# Editing a minibinder against a Salinimonas MaoC family dehydratase

The target is a MaoC family dehydratase from Salinimonas, or possibly one domain of it.

Target sequence: MQTVTREALLASAGQTLPVTDWFTITQSQIDNFADCTHDHQFIHIDAEKAARTPFGSTIAHGFLSLSMLSYFAQSFGLQAEGAVMGINYGLNKVRFITPVKVDSRIRCHASVAEVSQPNPQQIFVTYDITIELEGSDKPALVAQWIGVQVIDNNNQQES

The site is made largely of loops, bordered by helices and strands. A 65-residue minibinder meets it with two helices and adjoining loops.

Starting binder: NFEDFDFEEEFDDLPPENAAAAAAAYMMYFGAGQSIDDILEILEEYYGMTEEQLEEIREKLEEFQ

A model of the two together, with the target as the first chain:
């Protein structure tokens, strides 16, 4: 997470953000996600049956891979000075492209698509997201993700 | 129907690149709930499938509707 002035954030549309480190999706993480979402389809949790598919292994839930955005944003995100919290506002689109096999590594490419401030307390940042899958010429997913930064104007520092 | 799907039989007579794309398409349909039109668009853009290949996949997916 990089702290910038509000002015710099508002001017950041078109900026490419640093690529994140690799993250390994493990079977333990997939199993935990299956438990918390109640999605125990065999392709995620049954290694023997999954090995008999064209994938040759279990695969992560698409939503597990998408949920990693909150983690990746700790690395690539831009934060305005005076921001007191961030809100996961929503997504304009998500496309799941390539299944993520167990023990695959993924990382996030992000750029700033749009920034707006409809009021003094809220800055909306739209990110263009590509989740890269190691060893694949196709991404795991692409998305457009909207975050809101809540600004505390009482202690705001201008630069 | 995903649990009833016979991956070995459905992919046995496809070239490897088409089998991988078809498997991905079935995951998009059953796992992620993506529409057939959206899936075919992804297969064309990212997997480079031809119109004939896309129509074959469309027909297979429509059998599950």
């Amino acid at each position: 997470m990089q702290t910038v002035t509000r002015e710099a954030l508002l001017a950041s549309a078109g900026q490419t953000l640093p690529v994140t480190d690799w993250f390994t999706i493990t079977q333990s993480q997939i199993d935990n996600f299956a438990d918390c979402t109640h999605d125990h389809q065999f392709i995620h949790i049954d290694a023997e049956k999954a090995a008999r598919t064209p994938f040759g292994s279990t695969i992560a839930h698409g939503f597990l891979s998408l949920s990693m955005l909150s983690y990746f944003a700790q690395s690539f995100g831009l934060q305005a000075e005076g921001a007191v919290m961030g809100i996961n506002y929503g997504l304009n689109k998500v496309r799941f492209i390539t299944p993520v096999k167990v023990d695959s590594r993924i990382r996030c490419h992000a750029s700033v698509a749009e920034v707006s401030q409809p009021n003094p307390q809220q800055i909306f940042v739209t990110y263009d997201i590509t989740i890269e899958l190691e060893g694949s010429d196709k991404p795991a997913l692409v998305a457009q993700w909207i975050g809101v930064q809540v600004i505390d104007n009482n202690n705001q520092q201008e630069s | 129907n995903f649990e009833d799907f016979d991956f070995e039989e459905e992919f046995d007579d496809l070239p490897p690149e088409n089998a991988a794309a078809a498997a991905a398409a079935y995951m998009m349909y059953f796992g992620a709930g993506q529409s057939i039109d959206d899936i075919l668009e992804i297969l064309e853009e990212y997997y480079g499938m031809t119109e004939e290949q896309l129509e074959e996949i469309r027909e297979k997916l429509e059998e599950f509707q």

Structures and outcomes here are computed rather than measured, with each effect judged by comparing predicted interfaces. Every candidate is made from the best design so far, called the parent, and compared with it.

## M27Y

Binder Met27, in the first helix, rests against target Ile43, Phe55 and Ile59. What happens when it becomes tyrosine?

Predicted affinity rises, and the edit is kept. Tyr27 gives up target Ile43, retains Phe55 and Ile59, and adds Phe96, Thr98 and Pro99. The broad ring probably bridges two largely nonpolar patches that methionine does not span.

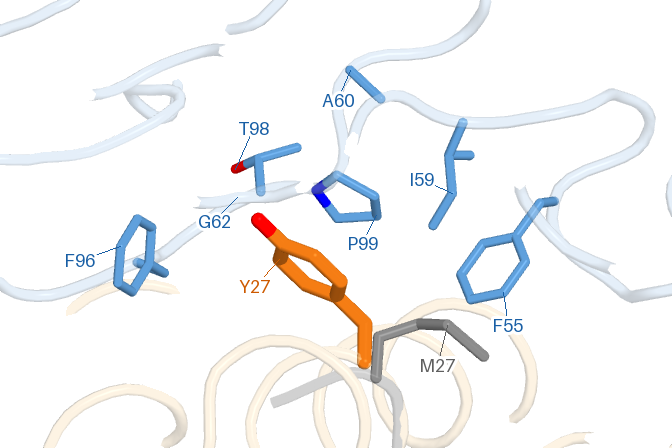
M27Y with target Phe55, Ile59, Phe96, Thr98 and Pro99, showing the old side chain in gray, the new in orange and the target in blue. Dashes in these pictures mark polar contacts in a single prediction; the text follows the consensus of the predictions, so the two can differ.

## E8D and Q34W

Both positions lie in binder loops. Glu8 grazes target Arg52, while Gln34 touches target Phe96 and hydrogen-bonds to its backbone. How do a shorter acid and a tryptophan fare?

The candidate is predicted to bind far worse, with no reliable placement on the target. Tryptophan may be too bulky to replace that polar contact, but the edits cannot be separated.

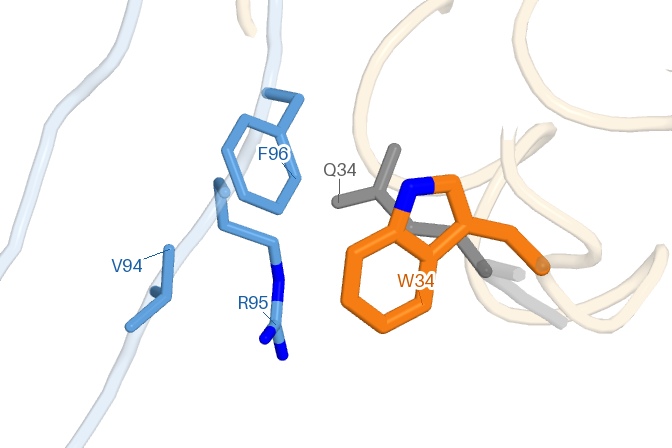
Q34W near target Val94, Arg95 and Phe96.

## Y46R

In the second helix, binder Tyr46 lies against target Ile97 and Pro139. Can arginine do its job?

This edit is predicted to impair binding severely, leaving the pose uncertain. A flexible, charged side chain is probably a poor substitute for a flat ring on these nonpolar residues.

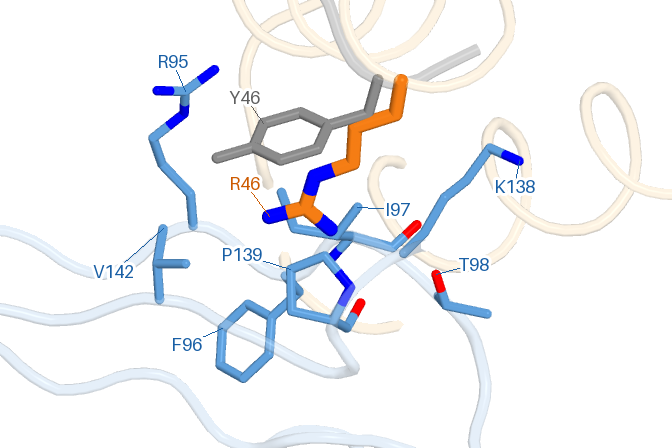
Y46R laid onto the parent's pose, near target Ile97, Lys138 and Pro139.

## N18V, F30M and G31D

In the binder's first helix, Asn18 and Gly31 have no consistent partners, and Phe30 only brushes target Gln41. What comes of changing all three?

The candidate is expected to be a stronger binder and becomes the parent. Val18 and Met30 add no contacts, while Asp31 hydrogen-bonds to target His44 and the backbone of Gly62. Those bonds may outweigh repulsion from nearby target Asp39, although this candidate alone cannot assign credit.

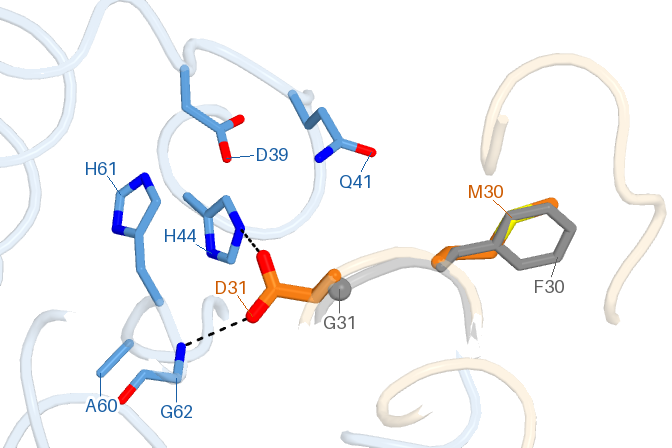
G31D and F30M near target Asp39, Gln41, His44 and Gly62.

## Y26L

Binder Tyr26, also in the first helix, makes no lasting contact with the target. Does leucine make a difference?

Predicted affinity is higher, so Leu26 stays. It settles on target Pro54 and Phe55, displacing binder Ala23 from that role. Binder Met30 now meets target Phe42 and Ile43 and forms a backbone hydrogen bond to Gln41. A compact hydrophobic side chain seems to seat the helix better.

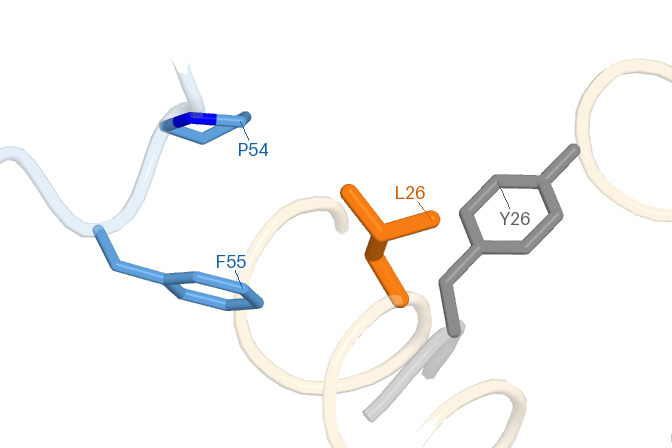
Y26L beside target Pro54 and Phe55.

## L26A and Y46L

Binder Leu26 covers target Pro54 and Phe55, and binder Tyr46 contacts target Ile97, Pro139 and Val142. Will smaller nonpolar residues serve?

Predicted affinity falls sharply, and no dependable pose emerges. Both helices probably lose packing surface, though either edit could account for most of the drop.

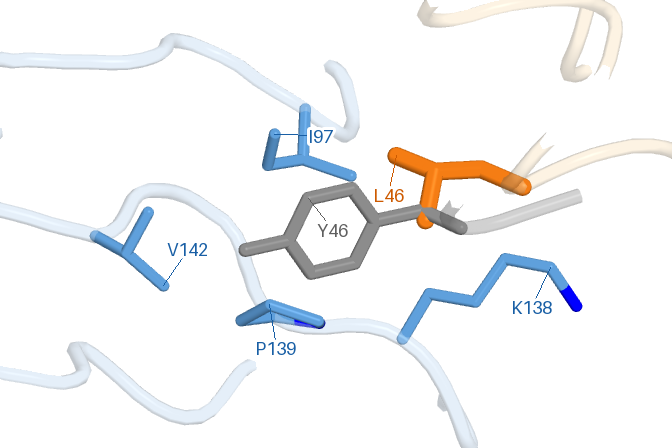
Y46L laid onto the parent's pose, near target Ile97, Pro139 and Val142.

## M30V and Q34P

Binder Met30 packs against target Phe42 and Ile43, with its backbone bonded to Gln41. Binder Gln34 now just skims target Phe96. What do valine and proline bring?

The result is expected to be a much weaker binder, without a clear docking position. Valine is shorter and less suited to helices, and proline restricts the loop's backbone; either could be responsible.

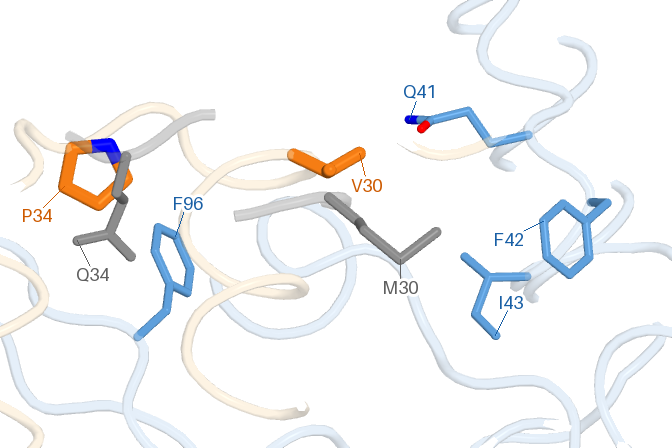
M30V and Q34P near target Gln41, Phe42, Ile43 and Phe96.

## D31S

Binder Asp31 hydrogen-bonds to target His44 and the Gly62 backbone, but sits near the like charge of Asp39. Is neutral serine preferable?

It is predicted to bind worse. Ser31 touches target Phe96 but makes neither bond, and binder Leu26 leaves its patch. Aspartate's hydrogen bonds appear to be worth the nearby negative charge.

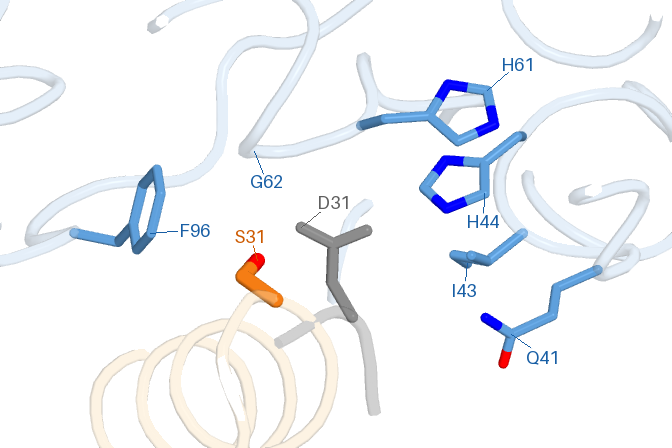
D31S near target His44, Gly62 and Phe96.

## Y47L

From the second helix, binder Tyr47 hydrogen-bonds to target Thr98 and the Ile97 backbone while leaning on Lys138. How does leucine compare?

Predicted affinity is far lower. Leu47 keeps the contact with target Lys138 but loses both bonds, and neighboring binder Tyr46 slips off target Pro139. Tyrosine's hydroxyl, held at the end of a rigid ring, probably anchors this helix.

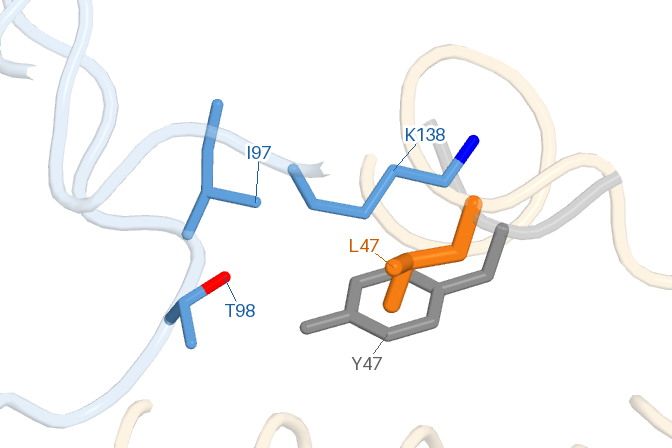
Y47L near target Ile97, Thr98 and Lys138.

## L26N

Binder Leu26 sits on target Pro54 and Phe55. What if it becomes asparagine, similar in size but polar?

The swap is predicted to impair binding. Asn26 finds no stable partner, and binder Met30 loses its links to target Gln41 and Phe42. With tyrosine also failing to engage, this spot seems to need both nonpolar character and a suitable shape.

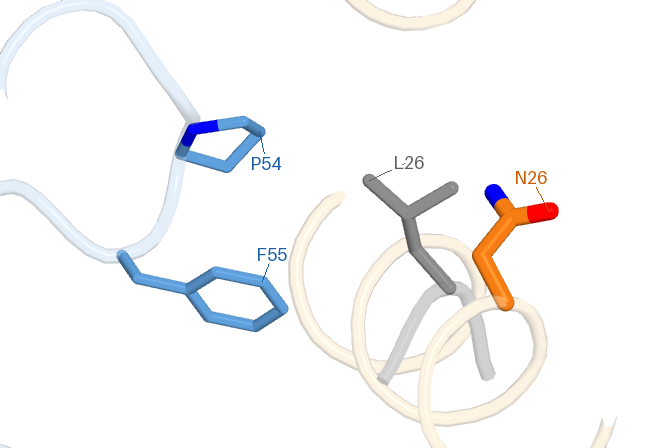
L26N beside target Pro54 and Phe55.

## F11I, A23K and Q34E

The binder's loop residue Phe11 contacts target Pro54. Binder Ala23, in the first helix, lightly touches target Pro54 and Phe55, as binder Gln34 does target Phe96. What follows from one smaller hydrophobe and two new charges?

This candidate is predicted to bind much worse, and its placement is unresolved. Lys23 might be repelled by target Lys101, or Ile11 might cover Pro54 poorly, but no single cause can be established.

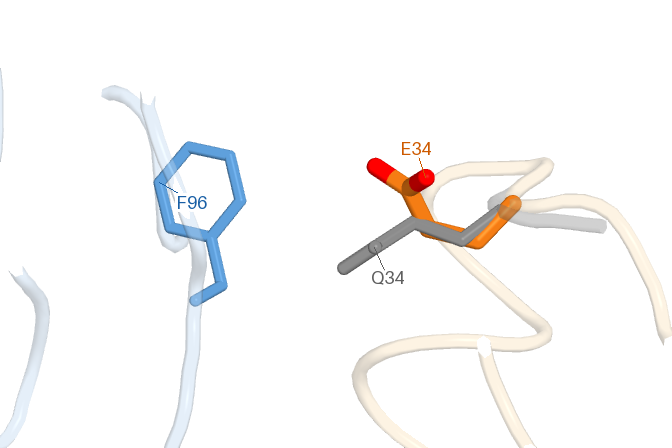
Q34E laid onto the parent's pose, near target Phe96.

## D31W

Binder Asp31 still bonds to target His44 and Gly62. Could a large aromatic side chain offer more?

Predicted affinity falls. Trp31 reaches target Gln41, Phe42, Ile43 and Phe55, yet both hydrogen bonds vanish and binder Leu26 loses its packing. As with serine, the loss suggests that aspartate's polar contacts help position the helix.

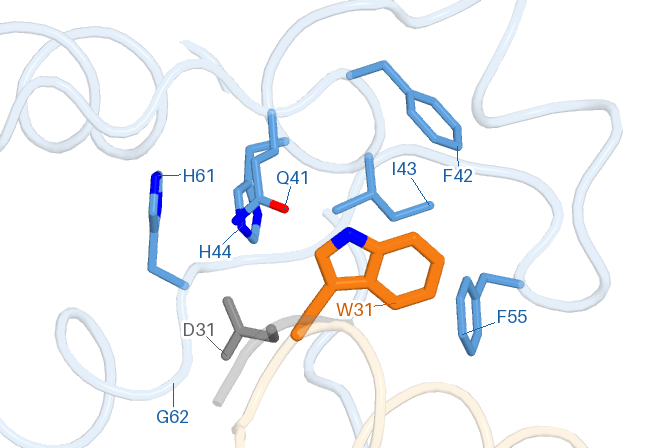
D31W among target Gln41, Phe42, Ile43, His44 and Phe55.

## A23E and A32I

In the binder's first helix, Ala23 is at the fringe of target Pro54 and Phe55, and Ala32 has no regular partner. What do longer side chains do here?

Together they are predicted to improve binding, and both are carried forward. Glu23 lies along target Pro54, Phe55 and Pro99 and forms a salt bridge with Lys101, while Ile32 meets target Phe96. Charge pairing and added packing may both contribute.

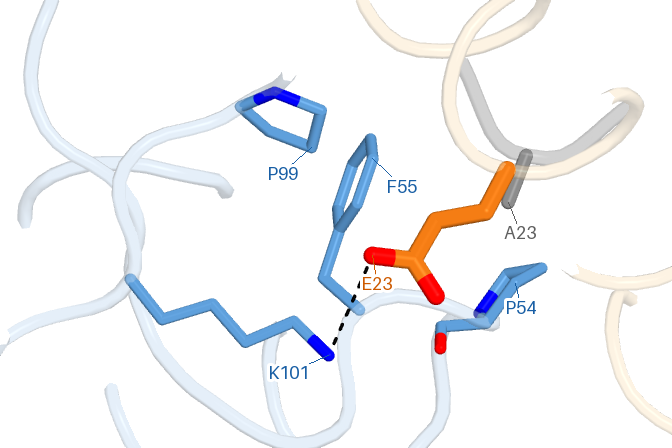
A23E near target Pro54, Phe55, Pro99 and Lys101.

## M30S

Binder Met30 contacts target Phe42 and Ile43 and bonds through its backbone to Gln41. Is serine enough?

The candidate is expected to be a weaker binder. Ser30 only grazes target Gln41, without the hydrogen bond. Methionine's long, flexible side chain probably fits this hydrophobic patch and thereby holds the backbone in place.

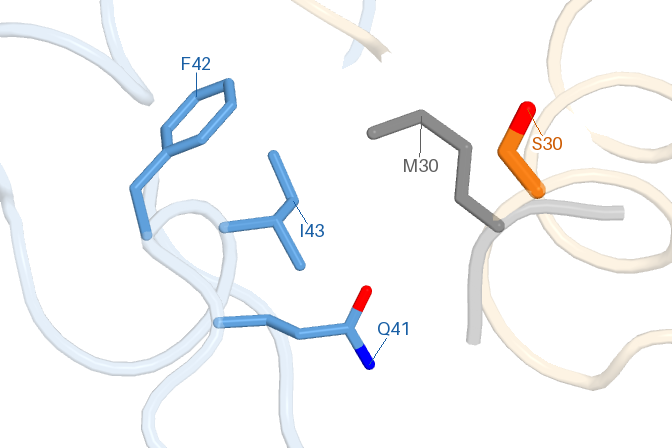
M30S near target Gln41, Phe42 and Ile43.

## I42V

Binder Ile42, in the second helix, makes glancing contact with target Phe96 and Ile97. Does removing one carbon matter?

Predicted affinity is essentially unchanged, and the parent is retained. Val42 rests on target Ile97, suggesting that either branched residue suits this peripheral position.

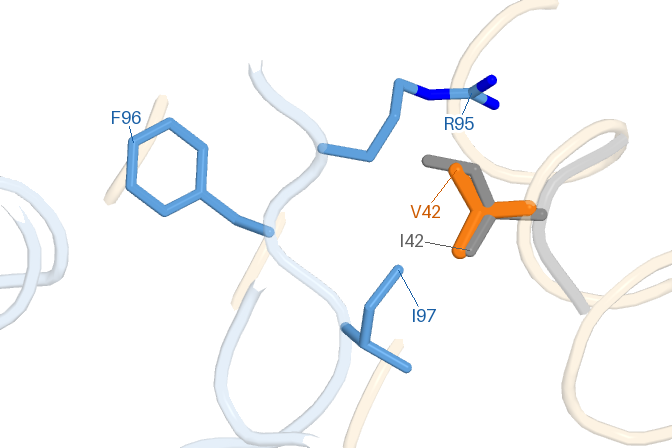
I42V near target Arg95, Phe96 and Ile97.

## E23A, L26Y and D31G

Binder Glu23 pairs with target Lys101 and shares Pro54 and Phe55 with binder Leu26. Binder Asp31 engages target His44, His61 and Gly62. What happens when all three revert to their starting residues?

Predicted affinity is much lower. Ala23 retains some packing but no salt bridge, Tyr26 disengages, and Gly31 trades aspartate's bonds for a backbone bond to target Gln41. Binder Tyr27 also loses target Gly62, Phe96 and Thr98, so these positions probably support one another.

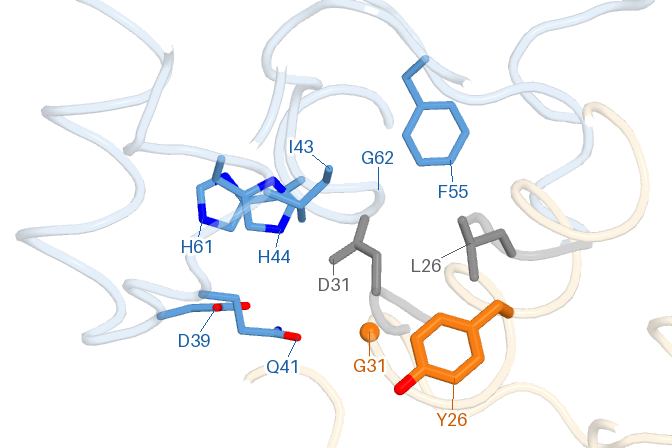
D31G and L26Y near target Gln41, His44, Phe55 and Gly62.

## F2L and F11W

In the binder's N-terminal loop, Phe2 touches target Phe42, and Phe11 touches target Pro54. What is the effect of shrinking one and enlarging the other?

The candidate is predicted to bind better, and both edits are kept. Trp11 stays on target Pro54, Leu2 scarcely reaches target Phe42, and binder Glu3 approaches the like charge of target Asp46. The contacts do not readily explain the gain.

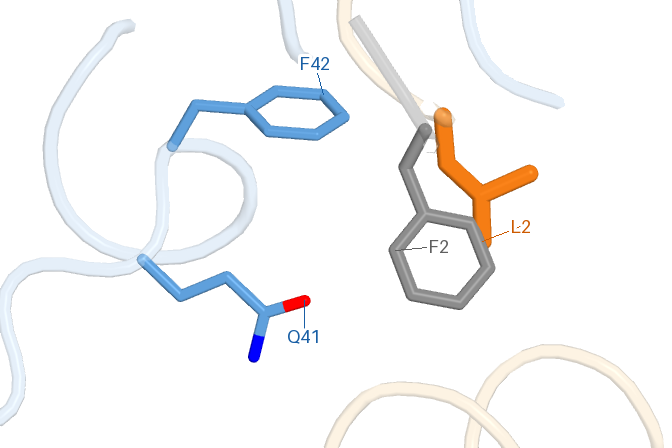
F2L near target Gln41 and Phe42.

## The resulting design

That candidate is the best overall and is expected to be a far stronger binder than the starting design. It carries F2L, F11W, N18V, A23E, Y26L, M27Y, F30M, G31D and A32I.

Final binder: NLEDFDFEEEWDDLPPEVAAAAEAALYMYMDIGQSIDDILEILEEYYGMTEEQLEEIREKLEEFQ

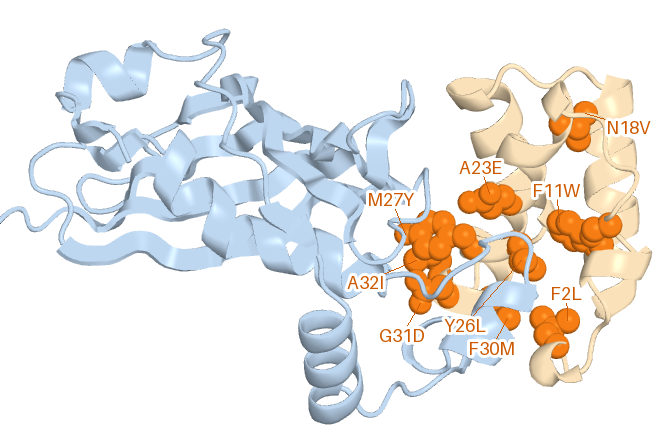
The final complex, with the target pale blue, the binder pale orange and side chains that differ from the start as orange spheres.

## What this target wants

On the binder's first helix, the predictions favor leucine at 26 against target Pro54 and Phe55, tyrosine at 27 spanning target Phe55 to Pro99, and methionine at 30 on target Phe42 and Ile43. Aspartate at 31 supplies hydrogen bonds to target His44 and Gly62.

On the second helix, they favor keeping both tyrosines: Tyr46 packs against target Ile97 and Pro139, and Tyr47 bonds to target Thr98 and the Ile97 backbone. Binder position 42 accepts isoleucine or valine.

Binder Glu23 opposite target Lys101, binder Ile32 on target Phe96, and the binder's Leu2 and Trp11 are also favored, though their gains come only in pairs.

The predictions argue against asparagine or tyrosine at binder position 26, serine at 30, serine or tryptophan at 31, arginine at 46 and leucine at 47. Position 34 warrants caution, although it changes only alongside other edits. Overall, they favor well-fitted hydrophobic packing that preserves the hydrogen bonds at binder positions 31 and 47.